# Designing a minibinder for a Burkholderia HTH protein

An exposed strand edge needs hydrogen-bond partners, hydrophobic side chains need cover, and charges need water or a countercharge. Our target, an HTH cro/C1-type domain-containing protein from Burkholderia, poses all three problems at one site.

Target sequence: MNFIVNTPAQLGEILSSARQAKGLTQAEAARRIGVGQSRLSLLESTRTESLSLSQLLELTALYGLELCIRTKDERGSTDVEW

Starting binder, 67 residues: SPAALAAPLELPPPSSPVGRRLARRLEAIRRAGRGLDVELIIRRDGREYAIDIPAEVSEEYLRRARQ

The predicted pose of the binder on its target:
């Protein structure tokens, strides 16, 4: 069963957990996506609303996160691969 | 308010590489006859984070991508 996580802090938790599972420090991850470490720390904690979609996609690739697009029309819900 | 859920991410310019990919995905959904009220879903360990893209935002995005 999947639970929808819809707050900036909850997104930060997903990102931080995935990074740690990959064995990457914040400094290493920040270097790979071209941001400062303090910026990455904020993105993983509370400021995810300032994250660009480009940065998010780079983090999902780096951390091995799954990304898809879910349709929400009268036919119901369908996931389309990114 | 109902909008007290997650704040939406800023969408990239349609001319950017990420923006072109987003536009292609939205166009494919439209061509499949589906509505453009969609969510970007990030998933890990049974948890999902959803970023809503309302249909009017998706339509405007595709319009700009064609310019």
């Amino acid at each position: 069963m999947n639970f929808i996580v819809n707050t900036p802090a909850q997104l930060g938790e997903i990102l931080s957990s995935a990074r740690q599972a990959k064995g990457l420090t914040q400094a290493e991850a920040a270097r790979r996506i071209g941001v400062g470490q303090s910026r990455l720390s904020l993105l993983e904690s509370t400021r995810t609303e300032s994250l660009s979609l480009s940065q998010l996609l780079e983090l999902t690739a780096l951390y091995g996160l799954e990304l898809c697009i879910r349709t929400k029309d009268e036919r119901g819900s369908t996931d389309v691969e990114w | 308010s109902p909008a007290a859920l997650a704040a939406p991410l800023e969408l990239p310019p349609p001319s950017s590489p990420v923006g072109r990919r987003l536009a292609r995905r939205l166009e494919a959904i439209r061509r499949a006859g589906r509505g453009l009220d969609v969510e970007l879903i990030i998933r890990r360990d049974g948890r999902e984070y959803a970023i809503d893209i309302p249909a009017e935002v998706s339509e405007e995005y595709l319009r700009r991508a064609r310019q």

All structures and binding outcomes here are computed predictions, presumably reasonable guesses but not measured results. Each round mutates the running best binder, and mutations carry forward only when they improve on it.

## Round 1

We begin with Gly35Asn and Leu40Gln. In a loop, the Gly35 backbone hydrogen-bonds to target Asp73; on the first strand, Leu40 touches target Leu53 and Ile69.

Against the starting design, the pair likely loses on predicted binding. Asn35 adds a backbone bond to target Thr71, while Gln40 trades target Leu53 for Trp82. Placing an amide among hydrophobic groups may be the cost.

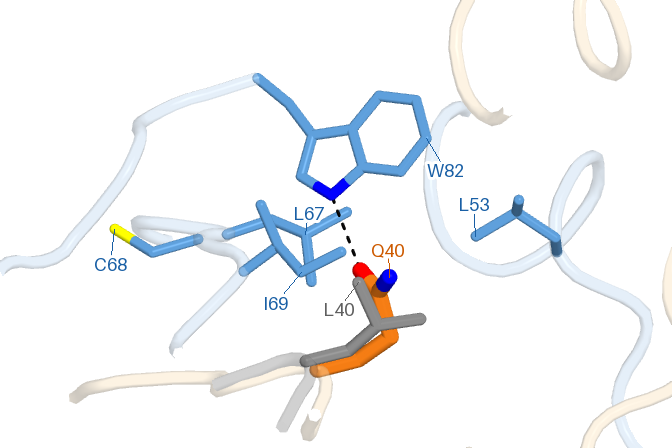
Leu40Gln near target Leu53, Ile69 and Trp82, with the old side chain gray, the new orange and target residues blue. Here and below, any dashes link polar atoms that lie close in one sampled model; the description keeps to bonds found in a majority of the models.

## Round 2

Gly33Glu changes a loop residue whose backbone bonds to target Arg75, and Val38Asp a strand residue resting against target Ile69 and Thr71.

In this variant, predicted binding is far weaker than in the running best. Glu33 approaches the like-charged target Asp73, and Asp38 hydrogen-bonds to target Thr71 but leaves Ile69. Repulsion and lost hydrophobic contact could both contribute.

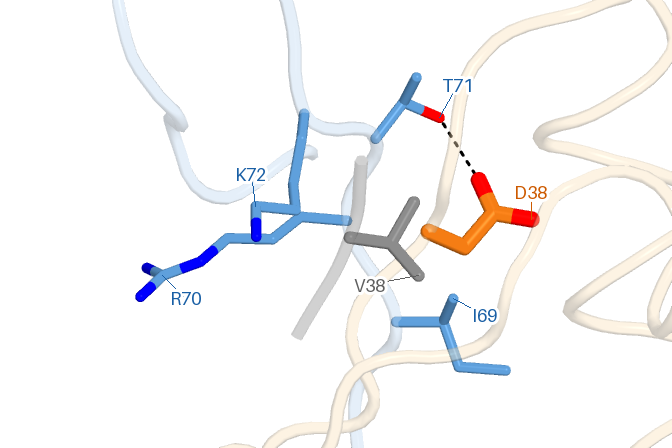
Val38Asp beside target Ile69 and Thr71.

## Round 3

Next come Arg43Lys and Ala50Arg. Arg43 pairs backbones with target Glu66 and forms a salt bridge with target Asp79; the Ala50 backbone bonds to target Asn6.

If both are applied, binding is expected to stay flat. Lys43 keeps the pairing without the bridge, which suggests the bridge is dispensable. Arg50 meets target Ile4 but nears the positive target Arg70.

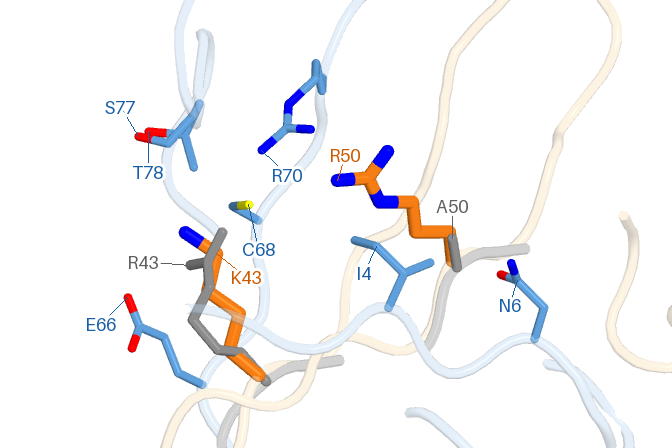
Arg43Lys and Ala50Arg with target Ile4, Glu66 and Arg70.

## Round 4

Consider Arg25Lys with Ile41Val. Helical Arg25 touches target Ile69 and Trp82 and bonds to the target backbone at Glu81 and Trp82. Ile41 pairs with target Cys68 and touches target Arg70.

Against the running best, this pair is predicted to win on binding, and both mutations carry forward. Lys25 gives up the Trp82 hydrogen bond, Val41 keeps the same partners, and binder Arg44 gains a bond to target Ser17. These contacts do not clearly explain the gain.

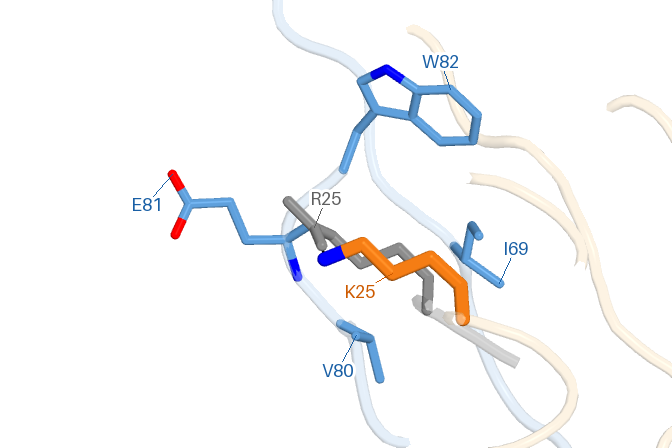
Arg25Lys among target Ile69, Glu81 and Trp82.

## Round 5

Now take Glu10Phe and Lys25Glu. Loop residue Glu10 hydrogen-bonds to target Ser50 and pairs backbones with target Leu51 and Leu53. Lys25 contacts target Ile69, Glu81 and Trp82.

The modelled association is far weaker than in the running best. Phe10 loses the hydrogen bonds and only grazes the target, while Glu25 leaves target Glu81 and Trp82. The loop appears to loosen, and a carboxylate probably suits the target's acidic tail poorly.

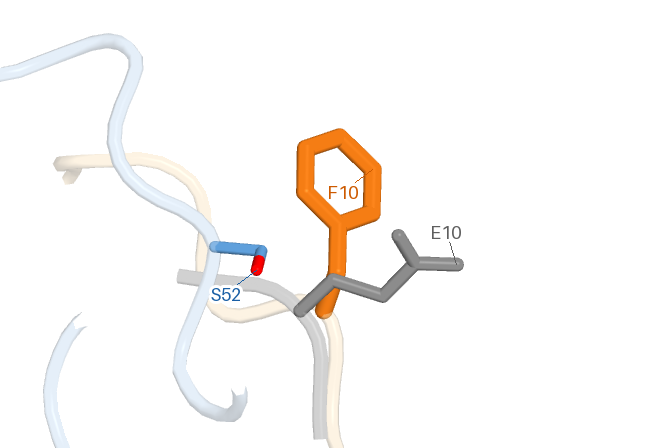
Glu10Phe near target Ser52, with the old binder laid onto the new pose.

## Round 6

Glu10Val and Lys25Leu revisit these positions, which face the target's Ser50 loop and its tail.

With both applied, predicted binding stays flat. Val10 preserves the backbone pairing, and Leu25 still covers target Ile69 and Trp82. Those contacts seem to matter more than either original charge.

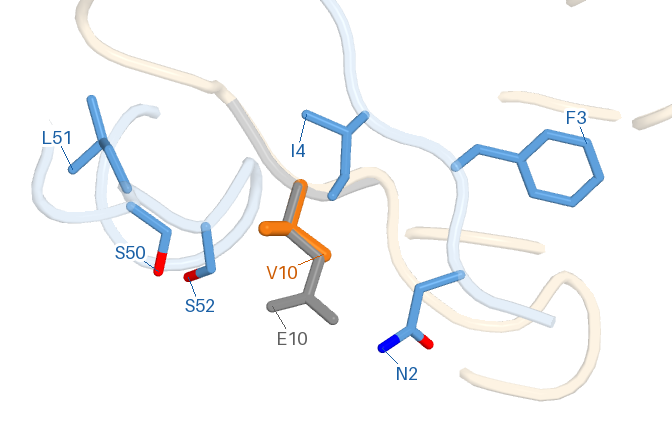
Glu10Val beside target Ser50, Leu51 and Ser52.

## Round 7

Pro8Gly accompanies Arg44Phe. Pro8 touches target Ser50 and pairs with target Leu51. Arg44, on the first strand, bonds to target Ser17 and lies against target Ala18 and Leu65.

The pair is expected to beat the running best on binding, and both are kept. Gly8 retains the pairing, while Phe44 covers target Ser17, Ala18, Ala21 and Leu65. This largely nonpolar patch plausibly prefers a hydrophobic side chain, though neither mutation is tested alone.

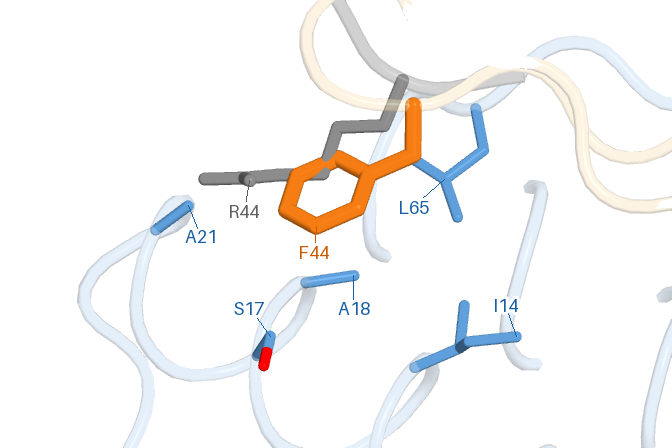
Arg44Phe against target Ser17, Ala18, Ala21 and Leu65.

## Round 8

Glu48Asp and Asp52Pro alter the second strand, where Glu48 forms a salt bridge with target Arg70 and Asp52 with target Lys72.

This variant is predicted to bind about as strongly as the running best. Asp48 keeps its bridge, whereas Pro52 touches target Ile4 instead. A shorter acid apparently suffices at position 48.

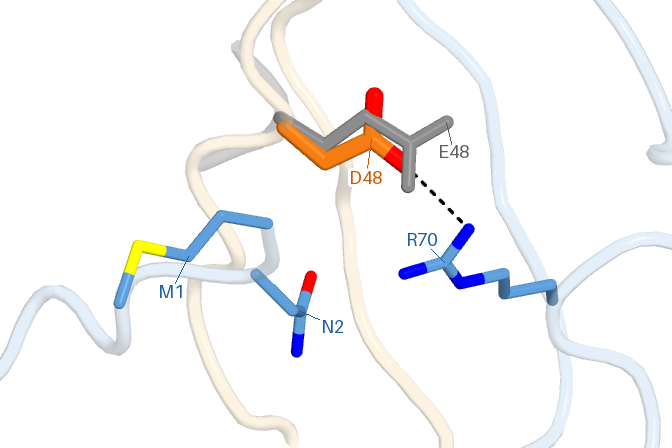
Glu48Asp with target Met1, Asn2 and Arg70.

## Round 9

Glu10Ile changes the loop residue bonded to target Ser50, and Phe44Ile replaces the ring spanning target Ser17, Ala18, Ala21 and Leu65.

With these changes, expected binding holds level. Ile10 keeps its backbone bonds, and Ile44 touches only target Leu65. Hydrophobic character at position 44 may thus count for more than reach.

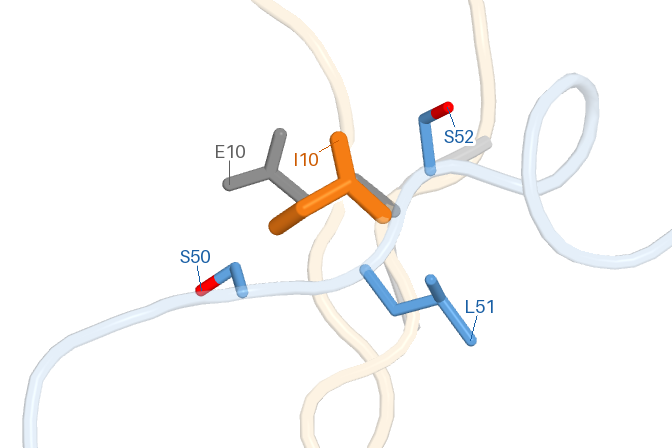
Glu10Ile alongside target Ser50, Leu51 and Ser52.

## Round 10

Ala32Thr and Arg34Gln sit where the helix gives way to a loop. The Ala32 backbone bonds to target Arg75; Arg34 makes polar contacts with target Thr71, Asp73, Gly76 and Thr78.

Against the running best, the pair likely ties on predicted binding. Thr32 has no lasting contact, and Gln34 touches only target Thr71. Perhaps the lost bonds barely repay their cost in displaced water and in repulsion from target Arg75.

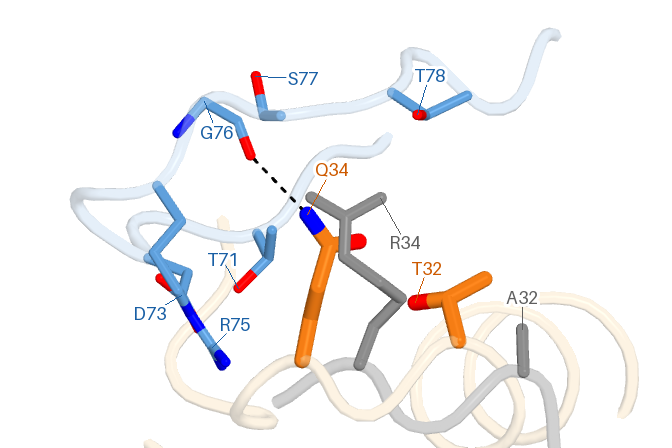
Arg34Gln and Ala32Thr near target Thr71, Asp73 and Arg75.

## Round 11

We turn to Arg21Tyr and Tyr49Phe. Helical Arg21 leans on target Trp82, and strand residue Tyr49 on target Phe3 and Ile14.

Computed binding is far weaker than in the running best. Tyr21 still meets target Trp82, while Phe49 touches target Val5, Thr7, Leu11 and Ile14. The contacts offer no clear explanation for so large a drop, and either mutation could be responsible.

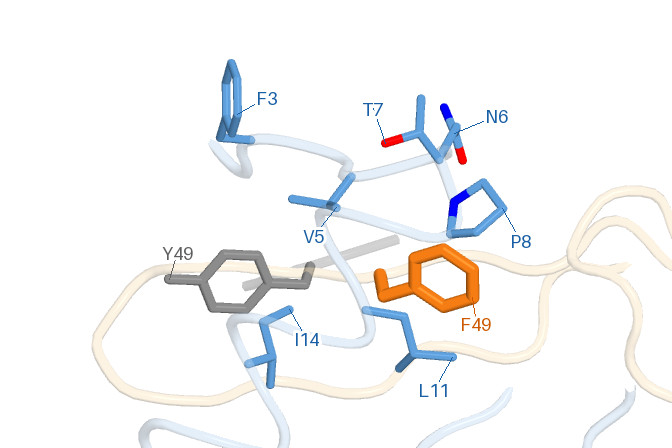
Tyr49Phe among target Phe3, Val5, Leu11 and Ile14.

## Round 12

Ala7Asn replaces a loop residue touching target Val5 and Leu11, and Glu48Leu replaces the acid paired with target Arg70.

If both are applied, binding is predicted to fall. Asn7 shifts to target Pro8; Leu48 retains backbone pairing and meets target Ile4 but cannot form the salt bridge. Losing either the bridge or alanine's small nonpolar contact could account for this.

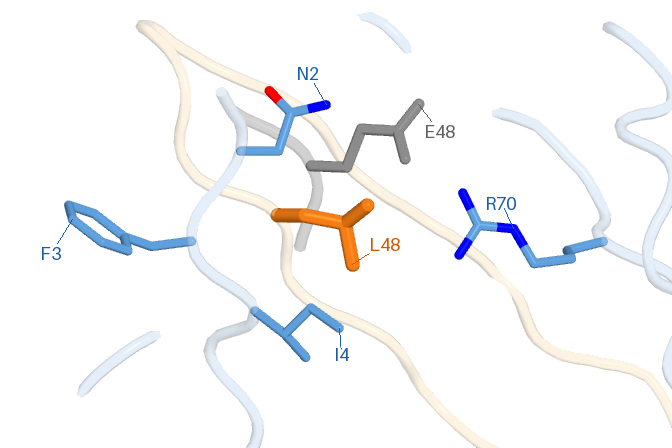
Glu48Leu near target Phe3, Ile4 and Arg70.

## Round 13

Next are Phe44Tyr and Arg47Tyr. Phe44 occupies the patch around target Ala18 and Leu65, and Arg47 touches target Phe3.

The pair is expected to lose to the running best on binding. Tyr47 keeps the same partner, while Tyr44 exchanges target Ala21 for Ile14. Its hydroxyl may fit the nonpolar patch poorly, although Tyr47 could share the blame.

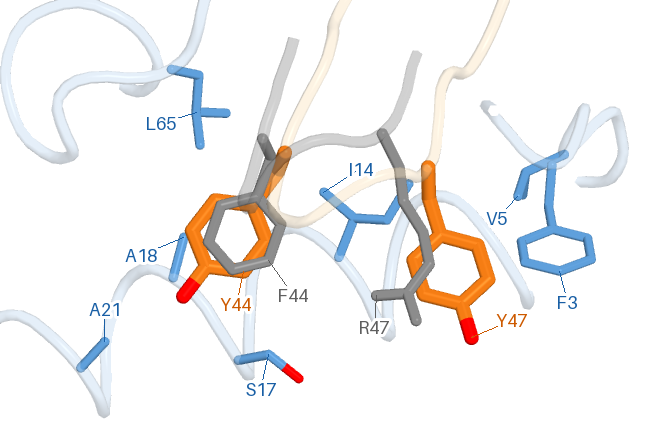
Phe44Tyr and Arg47Tyr with target Phe3, Ile14, Ala18 and Leu65.

## Round 14

Leu9Ile comes with Glu48Met. Leu9 nestles among target Leu51, Ser52, Leu53 and Leu56; Glu48 bonds to target Phe3 and Arg70.

The predicted interaction is weaker than in the running best. Ile9 reaches only target Leu51 and Leu53, and Met48 loses both backbone pairing and salt bridge. As in round 12, removing the acid may hurt, here alongside reduced packing.

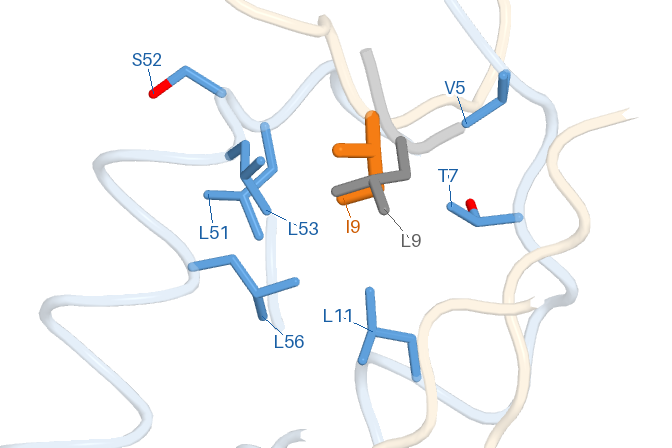
Leu9Ile among target Leu51, Ser52, Leu53 and Leu56.

## Round 15

Take Leu11His with Glu39Asp. Binder Leu11 only brushes target Leu53, while Glu39 pairs backbones with target Arg70 and touches target Lys72.

With both applied, modelled binding goes down. Asp39 gains a salt bridge to target Lys72, but His11 finds no steady partner, and binder Gly8 and Glu10 each lose a hydrogen bond. Disturbing that loop may outweigh the new bridge.

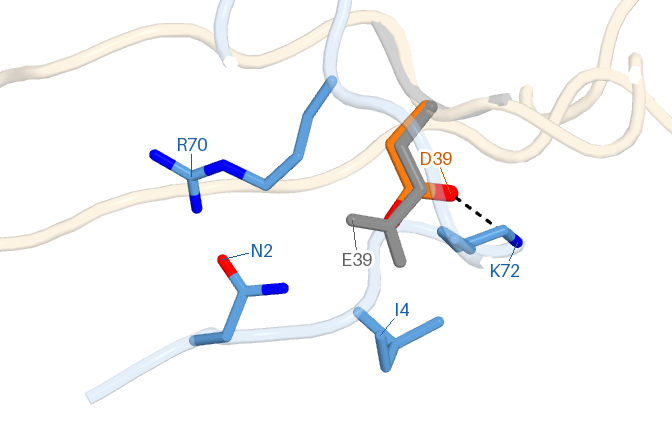
Glu39Asp beside target Arg70 and Lys72.

## Round 16

Ala32Thr returns, now with Tyr49Glu. Ala32 bonds to target Arg75, and Tyr49 lies against target Phe3 and Ile14.

This pair likely ties with the running best on computed binding. Thr32 again loses contact, while Glu49 touches target Gln10 and Ile14. A ring at position 49 seems unnecessary, though new backbone pairing between binder Leu9 and target Val5 may compensate.

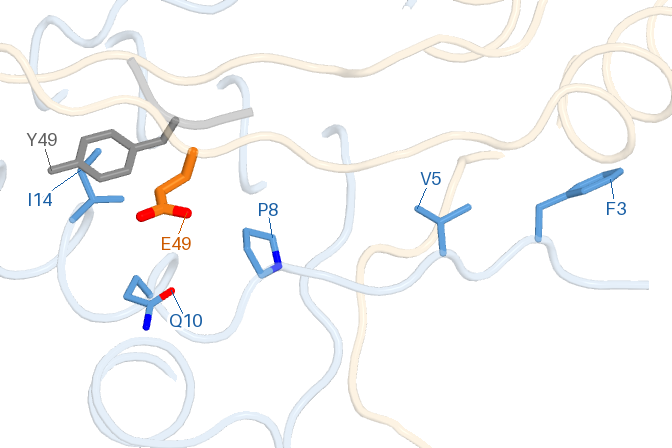
Tyr49Glu near target Phe3, Gln10 and Ile14.

## Round 17

Gly8Pro and Glu10Ile alter two loop residues that both pair backbones with target Leu51.

Predicted binding is about as strong as in the running best. Both pairings survive, and binder Pro8 touches target Ile4 and Ser50. Tolerance of the restored proline hints that glycine is not essential here, though the accompanying Glu10Ile prevents a clean test.

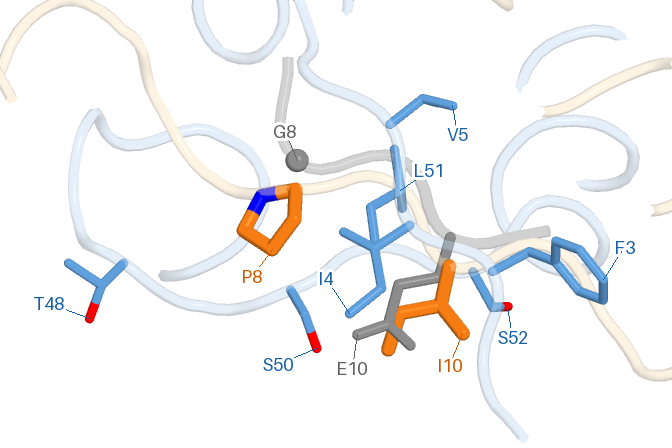
Glu10Ile and Gly8Pro with target Ile4, Ser50 and Leu51.

## What this target wants

The best design comes from round 7. It carries Pro8Gly, Arg25Lys, Ile41Val and Arg44Phe, has a confidently modelled interface, and is predicted to bind better than the start.

Final sequence: SPAALAAGLELPPPSSPVGRRLARKLEAIRRAGRGLDVELVIRFDGREYAIDIPAEVSEEYLRRARQ

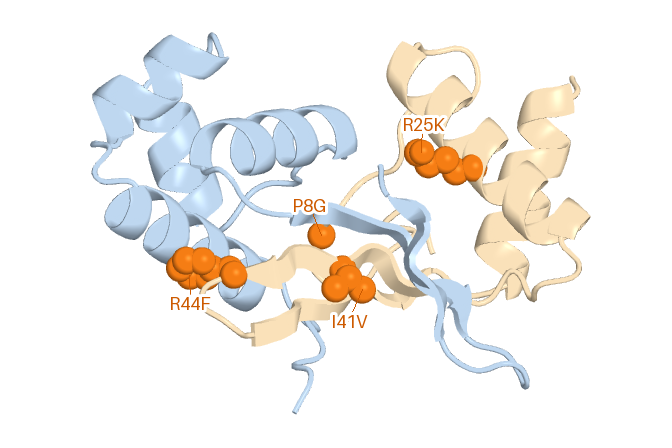
The final complex, with the target pale blue, the binder pale orange and side chains that differ from the start as orange spheres.

The predictions favor backbone pairing in three places: binder positions 8 and 10 along target Leu51 to Leu53, the first strand along target Glu66 to Arg70, and the second along target Phe3 to Val5.

Side-chain preferences are inferences, because the mutations come in pairs. On the binder, the predictions favor leucine at 9, hydrophobic residues at 38 and 40, and phenylalanine or isoleucine at 44. They also favor lysine or leucine at 25, against target Ile69 and Trp82, and an acid at 48, facing target Arg70. Binder positions 32 and 34 appear more forgiving, and position 10 accepts valine or isoleucine.

The changes to avoid, on this evidence, are acids at binder positions 25, 33 and 38, phenylalanine at 10, a nonpolar residue at 48, and the combination of Arg21Tyr with Tyr49Phe.